# A nanobody against a bacterial M15A peptidase domain

How does a binder grip a surface where flexible amides and oily side chains lie side by side? This site, on a bacterial Peptidase M15A C-terminal domain-containing protein, combines a glutamine-rich helix with an N-terminal loop. Covering its nonpolar parts is useful, but polar groups that lose their water need new hydrogen-bond partners.

Target sequence: MSNMYLSPHFRLSEFTRSATAERLQINNQPDAAHLQNLMQLAQSLEEVRALFNVPLLVSSGYRSAALNQAVGGVATSDHAQGLAADFTVQGQSVQEVCQAIERSGIRFDQLIFEQGVTDWVHLGIGSRMRQQVLSWRRGVGYVPGIRKIETGGV

Starting nanobody: QVQLQESGGGLVQPGGSLRLSCAASGLTVTPRYMSWYRQAPGKERELVATTFRSSDFTQYADSVKGRFTISRDNAKNTVSLQMNSLKPEDTAVYYCNLIGYKGGKIYNYWGQGTQVTVSS

A model of the two together, with the target as the first chain:
Amino acid sequence: MSNMYLSPHFRLSEFTRSATAERLQINNQPDAAHLQNLMQLAQSLEEVRALFNVPLLVSSGYRSAALNQAVGGVATSDHAQGLAADFTVQGQSVQEVCQAIERSGIRFDQLIFEQGVTDWVHLGIGSRMRQQVLSWRRGVGYVPGIRKIETGGV
Amino acid sequence: QVQLQESGGGLVQPGGSLRLSCAASGLTVTPRYMSWYRQAPGKERELVATTFRSSDFTQYADSVKGRFTISRDNAKNTVSLQMNSLKPEDTAVYYCNLIGYKGGKIYNYWGQGTQVTVSS
Repeated sequence: MSNMYLSPHFRLSEFTRSATAERLQINNQPDAAHLQNLMQLAQSLEEVRALFNVPLLVSSGYRSAALNQAVGGVATSDHAQGLAADFTVQGQSVQEVCQAIERSGIRFDQLIFEQGVTDWVHLGIGSRMRQQVLSWRRGVGYVPGIRKIETGGV
Repeated sequence: QVQLQESGGGLVQPGGSLRLSCAASGLTVTPRYMSWYRQAPGKERELVATTFRSSDFTQYADSVKGRFTISRDNAKNTVSLQMNSLKPEDTAVYYCNLIGYKGGKIYNYWGQGTQVTVSS
């Protein structure tokens, strides 16, 4: 239950905090195996942070099985393993962040430009390490590459 | 065939000290994290201390801060845990752990564990 640093710029609490978990009284603390995944994820986020040299705001990281179900995540989500983070970068558009990560040579499994009520970056480091780059929008689904998905179109 | 061998466990009085050591042999991966975990009877395994790279970055569980010091020797692929001011609550099996990378893959190695008992 330590709020330790997992890396120079990322504390454990940045990956585990959740307003939904607090409202629903769900325990969202990782076990030892998931903590080890979060340590590795933090190193990947350090590489991203170094691209911009400004803070990342992590909005979702580790989701316990109960939390993952409560937020509608699929059972096999990398978030449920501590292998994915959703974040924004202070002062940067989400599309620009995704483009910079794509061009950077940073290793990942998935990079997704997520377009919801607000936008965010999803970075996953699942074991396949596919370098898969996608964009997503509710009501449309996934498309390859980093691009804005039009609203209201057919 | 990577093997982690812990040593230095044993019985010690409260307030005493022990130094745990873990040597990695057969290592074919680049070590990223070297850590100590512990598991007391009836409890979940917990992280005690971790270090990244040449001990430039270290973190400790709150319960051991100021009493335990982790150190790492990359030339010898060893990690040590100096345990001072030991308390009965530190009684546990202590496990060495190494997370490394080779060919873009993550490898996770565990030692067999060494018993530490703090008892008057």

All structures and binding effects here are predicted by computation, and none is measured. Numbering runs sequentially along each chain, without an antibody scheme. Each candidate carries one nanobody mutation and is compared with the working design, the best so far.

At the outset, the nanobody's Y33 reaches both the target's helix and its loop. Its Y37, N97, I99 and N108 gather around target Q36, while F57 and Q59 lie along the loop.

## CDR1 and CDR3 beside the helix

What does R32Y do in CDR1? It is strongly favored by the calculation and enters the working design. The arginine only grazes target Q43, and the tyrosine makes no lasting contact. The contacts do not explain the gain, which might come from the shape of CDR1 or the removal of a charge.

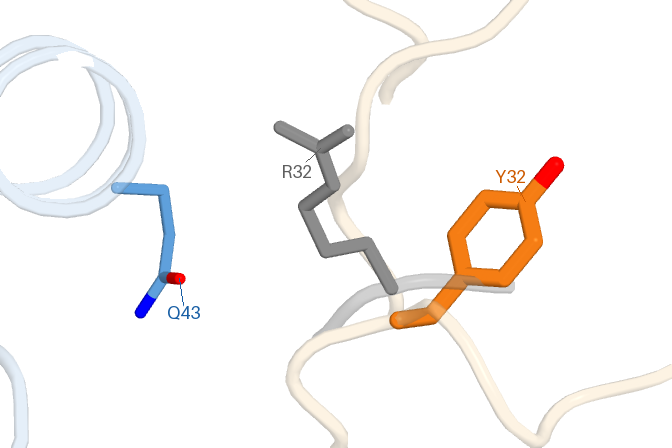
R32Y near target Q43, with the old side chain gray, the new one orange and target residues blue. Only one of the repeated predictions is pictured each time, with dashes for its possible hydrogen bonds; the text goes by what most predictions agree on, which may be fewer bonds.

Does the hydroxyl removed by Y101F in CDR3 matter? Removing it is predicted to be very helpful, and F101 is carried forward alongside Y32. The tyrosine just brushes target R107, whereas the phenylalanine rests against the helix at M39, Q40 and Q43. With no hydroxyl to keep hydrated, the ring can plausibly settle onto the methionine and the glutamines' carbon chains. The gain comes even though the nanobody's T50 eases off target M39 and its F57 off L6.

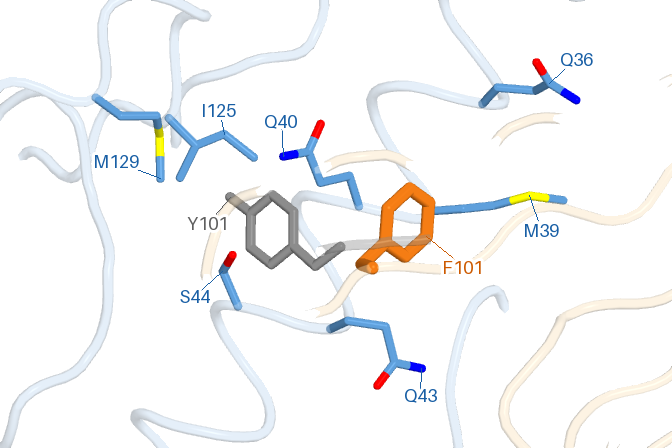
Y101F with target Q36, M39, Q40, Q43, S44, I125 and M129.

## Between the helix and the N-terminal loop

Can leucine serve in CDR1, as Y33L? The calculation strongly disfavors it. The tyrosine lies against target M39 and Q43 and hydrogen-bonds to Q43 and the backbone of L6. Leucine is shorter and cannot form those bonds, which may be why no reliable binding pose emerges.

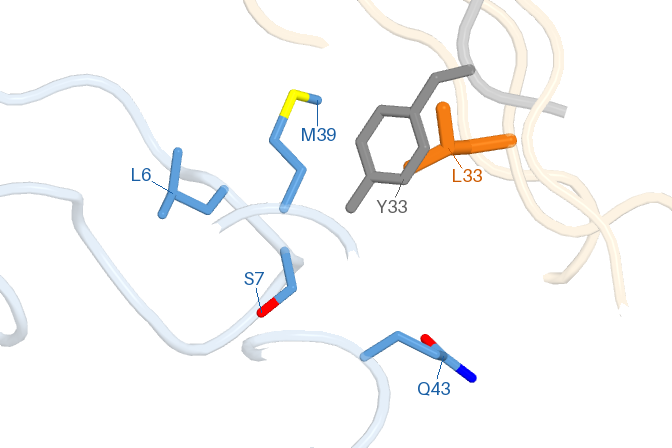
Y33L with target L6, S7, M39 and Q43.

What happens when F57Y adds a hydroxyl in CDR2? It is predicted to be very harmful. The phenylalanine covers target Y5, S7 and P8, but the tyrosine keeps no stable contact, and the nanobody's Q59 loses its bond to the Y5 backbone. The ring's setting apparently accommodates the extra polar group poorly.

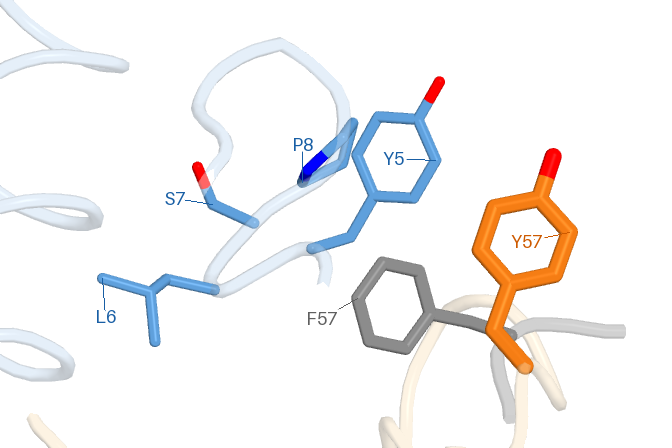
F57Y with target Y5, L6, S7 and P8.

How does an amide fare in CDR2, with F52Q? It is heavily disfavored by the calculation. The glutamine gains a hydrogen bond to the backbone of target L6 but gives up the ring's contact with Q43, and the nanobody's F101 leaves target M39. A new hydrogen bond, which must compete with water, seems a poor trade for that packing.

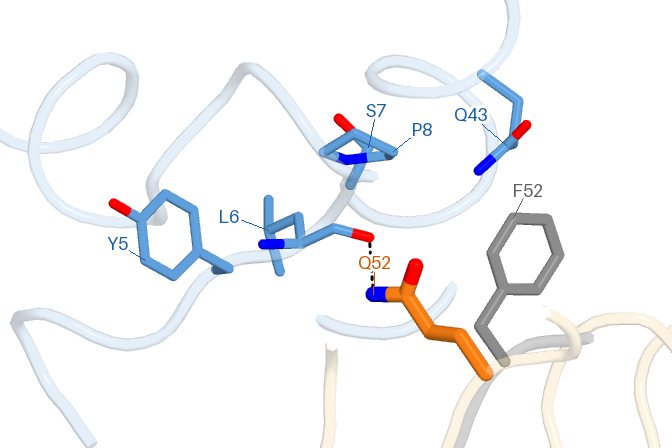
F52Q with target Y5, L6, S7, P8 and Q43.

Is Q59M, also in CDR2, an even swap? The prediction is that it does great harm. The glutamine nestles against target M4 and Y5 and hydrogen-bonds to the Y5 backbone. Methionine is similar in size but lacks the amide, and the pose becomes uncertain, suggesting that this bond helps locate the loop.

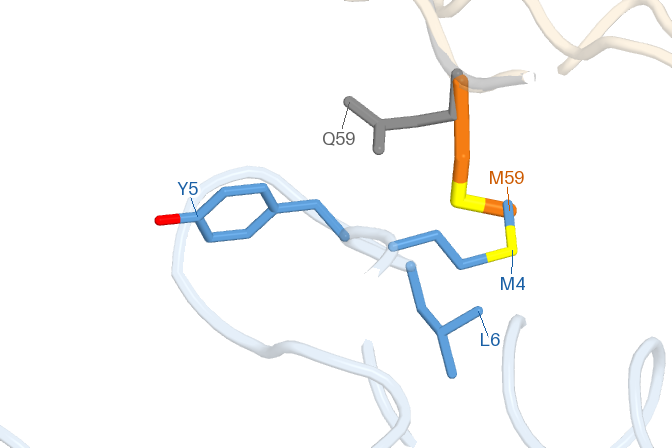
Q59M laid onto the working design's pose, with target M4, Y5 and L6.

## CDR3 and the helix glutamines

What does one extra methylene do in N97Q? The calculation strongly disfavors this candidate. The asparagine hydrogen-bonds to target Q36, while the glutamine variant finds no convincing pose. The amide is conserved, so reach is the likely problem among the side chains crowded around Q36.

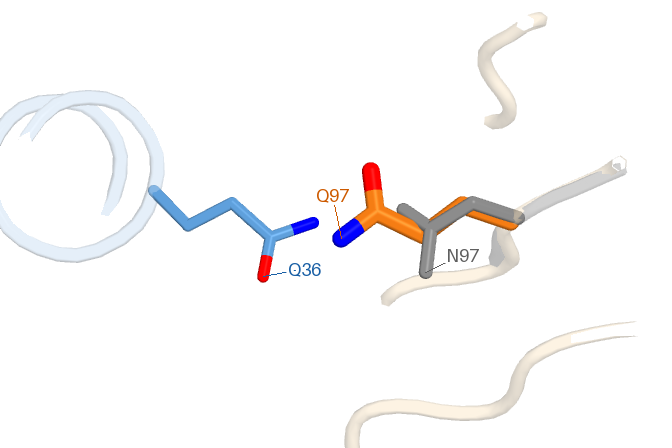
N97Q laid onto the working design's pose, with target Q36.

Can this position take a charge, as F101E? Glutamate is predicted to be very harmful. The ring's packing on target M39, Q40 and Q43 gives way to a complex that cannot be modelled with confidence. A carboxylate is costly to shield from water, and, as with the original tyrosine, polarity seems to suit this patch poorly.

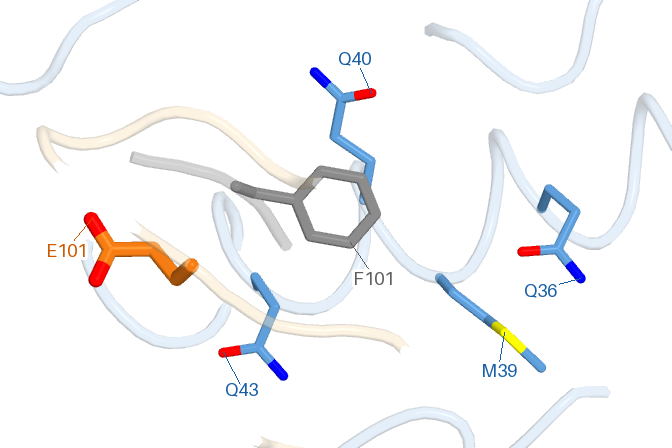
F101E with target Q36, M39, Q40 and Q43.

## The loop contact and the periphery

Is a nonpolar side chain enough in F57L? The calculation disfavors it by a wide margin. Leucine keeps target Y5 but loses the ring's contacts with S7 and P8, while the nanobody's F52 leaves target Q43 and its F101 leaves M39. Together with the tyrosine result, this suggests a need for a broad, flat ring without a polar tip.

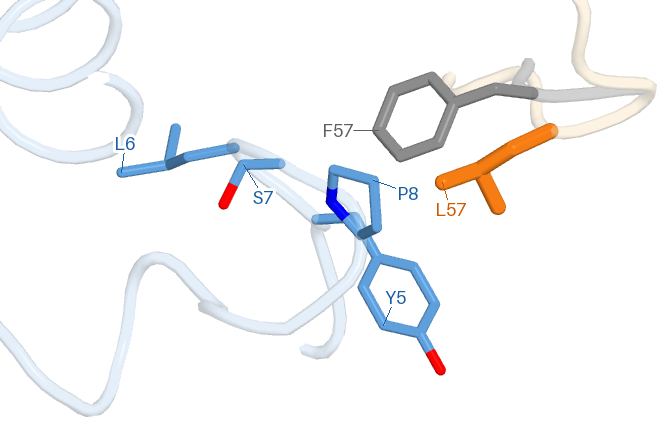
F57L with target Y5, L6, S7 and P8.

What follows from Y107V in CDR3? It is predicted to be harmful, though less so than the other rejected mutations so far. Neither residue touches the target consistently, but the nanobody's F101 loses target M39 and Q43, and a few contacts gained elsewhere do not compensate. The tyrosine may support the CDR3 shape that positions F101.

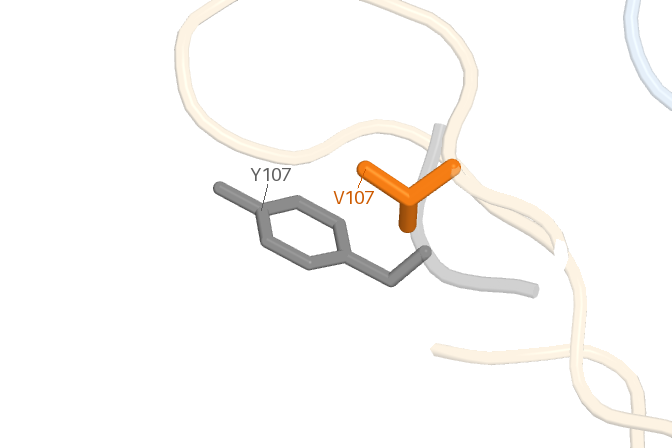
Y107V, with no target residue close enough to be drawn.

Does CDR1 accept P31I? The mutation is strongly disfavored by the calculation. The proline has no persistent target contact, yet isoleucine leaves the pose unresolved. Contacts offer no explanation, although proline's restricted backbone may help hold the nearby Y33 in place.

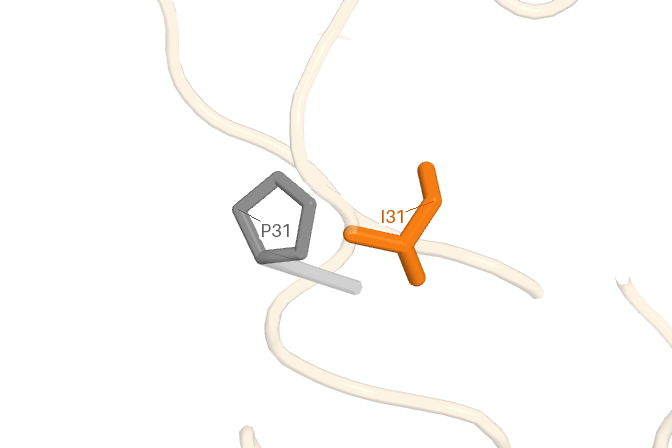
P31I laid onto the working design's pose, with no target residue close enough to be drawn.

## CDR1 and CDR2 around target M39 and Q43

Is a hydroxyl alone sufficient, as in Y33S? Serine is predicted to be very harmful. It only skims target Q43, losing the tyrosine's packing and both hydrogen bonds. The pose shifts, and the nanobody's F52 moves from target Q43 to Y5, L6 and S7. The hydroxyl probably needs the ring to carry it to its partners.

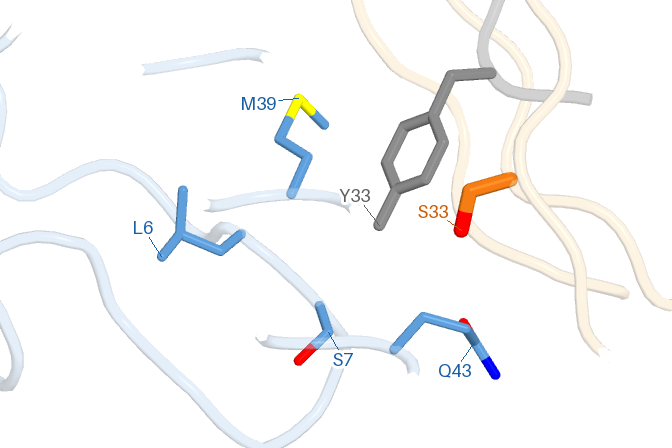
Y33S with target L6, S7, M39 and Q43.

What about a long hydrogen-bond donor, with Y33R? The calculation weighs heavily against it. No dependable pose remains to replace the tyrosine's bridge from target L6 to M39 and Q43. Arginine has the reach, but it is flexible and would presumably bring a charge up against the methionine.

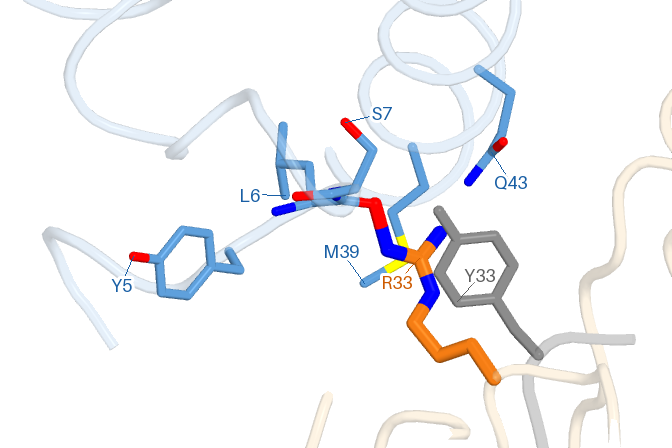
Y33R with target Y5, L6, S7, M39 and Q43.

Can CDR2 be trimmed by T50A? This, too, is predicted to be very harmful. The threonine touches target M4 and M39 only lightly, yet the alanine variant has no trustworthy pose. Such light contacts hardly explain the loss; the threonine may fill space or brace neighboring side chains.

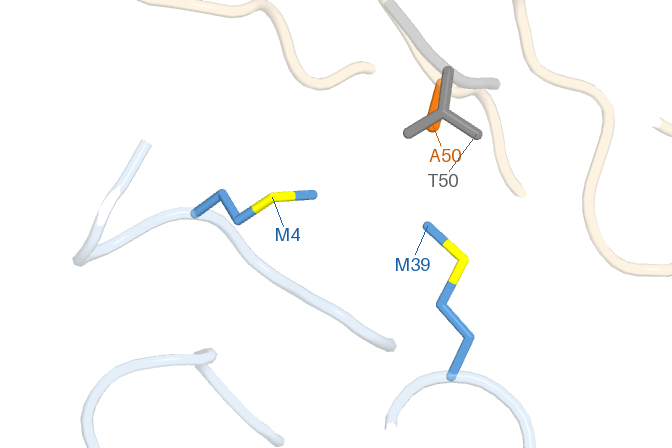
T50A with target M4 and M39.

Does a compact hydrophobe suit CDR2 in F52V? It is sharply disfavored by the calculation. The phenylalanine leans on target Q43, whereas with valine the model cannot place the nanobody confidently. Since glutamine also fares poorly here, the ring's broad face appears to matter more than hydrophobicity or length alone.

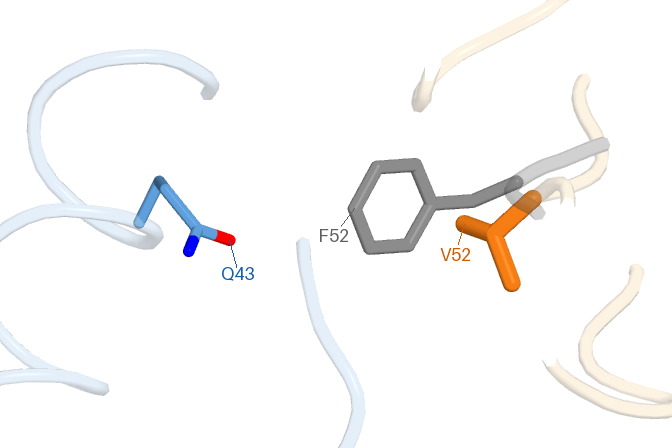
F52V with target Q43.

How does the branched side chain of Y33T perform? The predicted harm is large. Threonine retains only glancing contact with target M39 and Q43, and neither of the tyrosine's hydrogen bonds. As with serine, the pose shifts and the nanobody's F52 turns to the target's loop, so an added methyl seems no substitute for a ring.

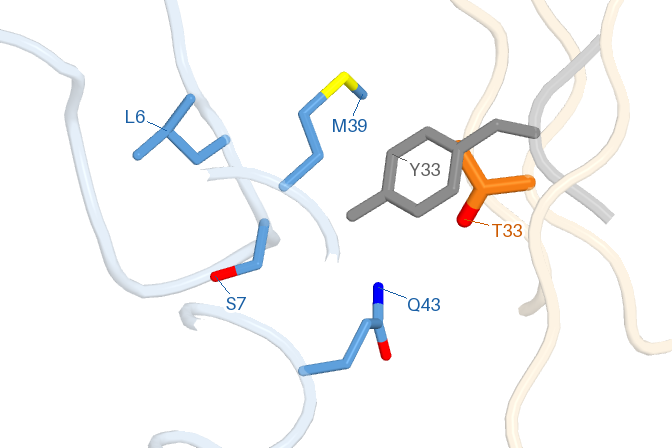
Y33T with target L6, S7, M39 and Q43.

What if Y33A leaves only a methyl? The calculation strongly disfavors it and yields no secure pose. Alanine can neither cover target M39 and Q43 nor bond to Q43 and L6. All the substitutions here point to the same inference: this position needs a rigid ring and a polar tip together.

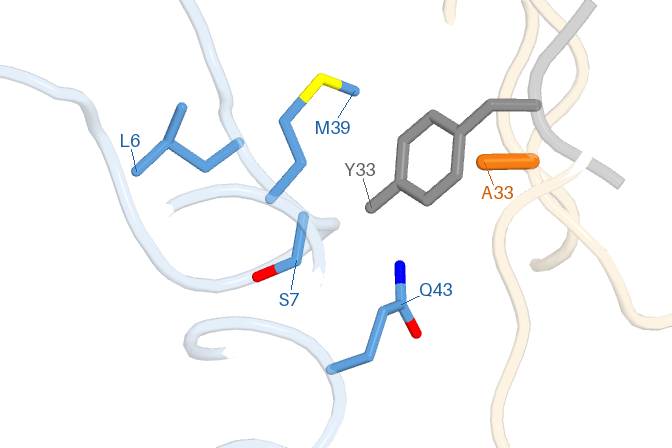
Y33A with target L6, S7, M39 and Q43.

Is R53K, which keeps the charge in CDR2, a neutral exchange? It is predicted to be very harmful. Neither side chain holds a target contact, but the nanobody's F52 moves from target Q43 to L6, its F57 loses S7, and its F101 loses M39. Arginine may help organize CDR2 in a way that charge alone cannot.

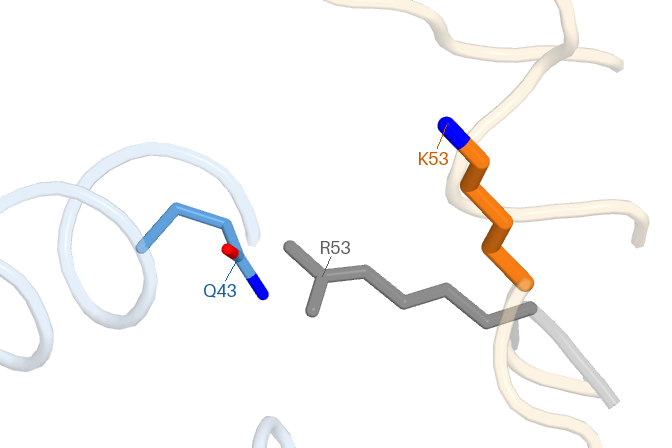
R53K near target Q43.

## The whole interface

The best design overall is the starting nanobody with R32Y/Y101F. The calculation favors it strongly over the start and models its interface with confidence.

Final nanobody: QVQLQESGGGLVQPGGSLRLSCAASGLTVTPYYMSWYRQAPGKERELVATTFRSSDFTQYADSVKGRFTISRDNAKNTVSLQMNSLKPEDTAVYYCNLIGFKGGKIYNYWGQGTQVTVSS

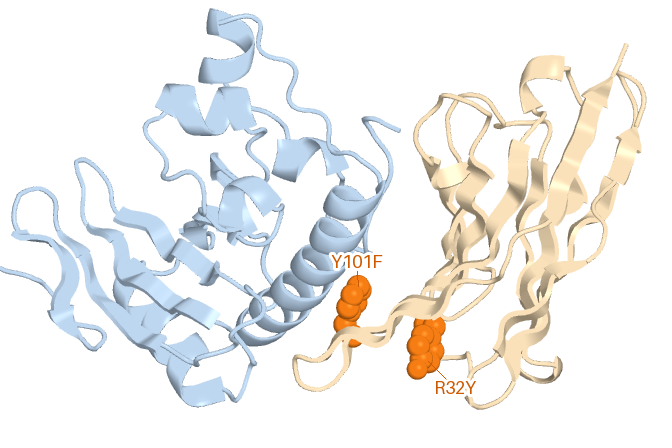
The final complex, with the target pale blue, the nanobody pale orange and the R32Y/Y101F side chains as orange spheres.

The predictions favor aromatic rings around target M39 and Q43. Nanobody position 33 calls for tyrosine, which packs on the helix while bonding to the loop, and positions 52 and 101 do best with phenylalanine. Along the target's loop, they favor phenylalanine at 57 over Y5, S7 and P8, and glutamine at 59 for the Y5 backbone.

At target Q36, the calculation prefers the short amide of N97. The nanobody's Y37 and N108 also bond there, its I99 and I106 cover the helix, and its L47 meets target M1, M4 and L35, though none of these five was varied.

The predictions argue against adding hydroxyls or charges to the phenylalanine positions, shrinking the rings, lengthening N97 or removing the amide of Q59. They also favor keeping the nanobody's P31, Y32, T50, R53 and Y107, which make little or no contact with the target but may shape the surface that does.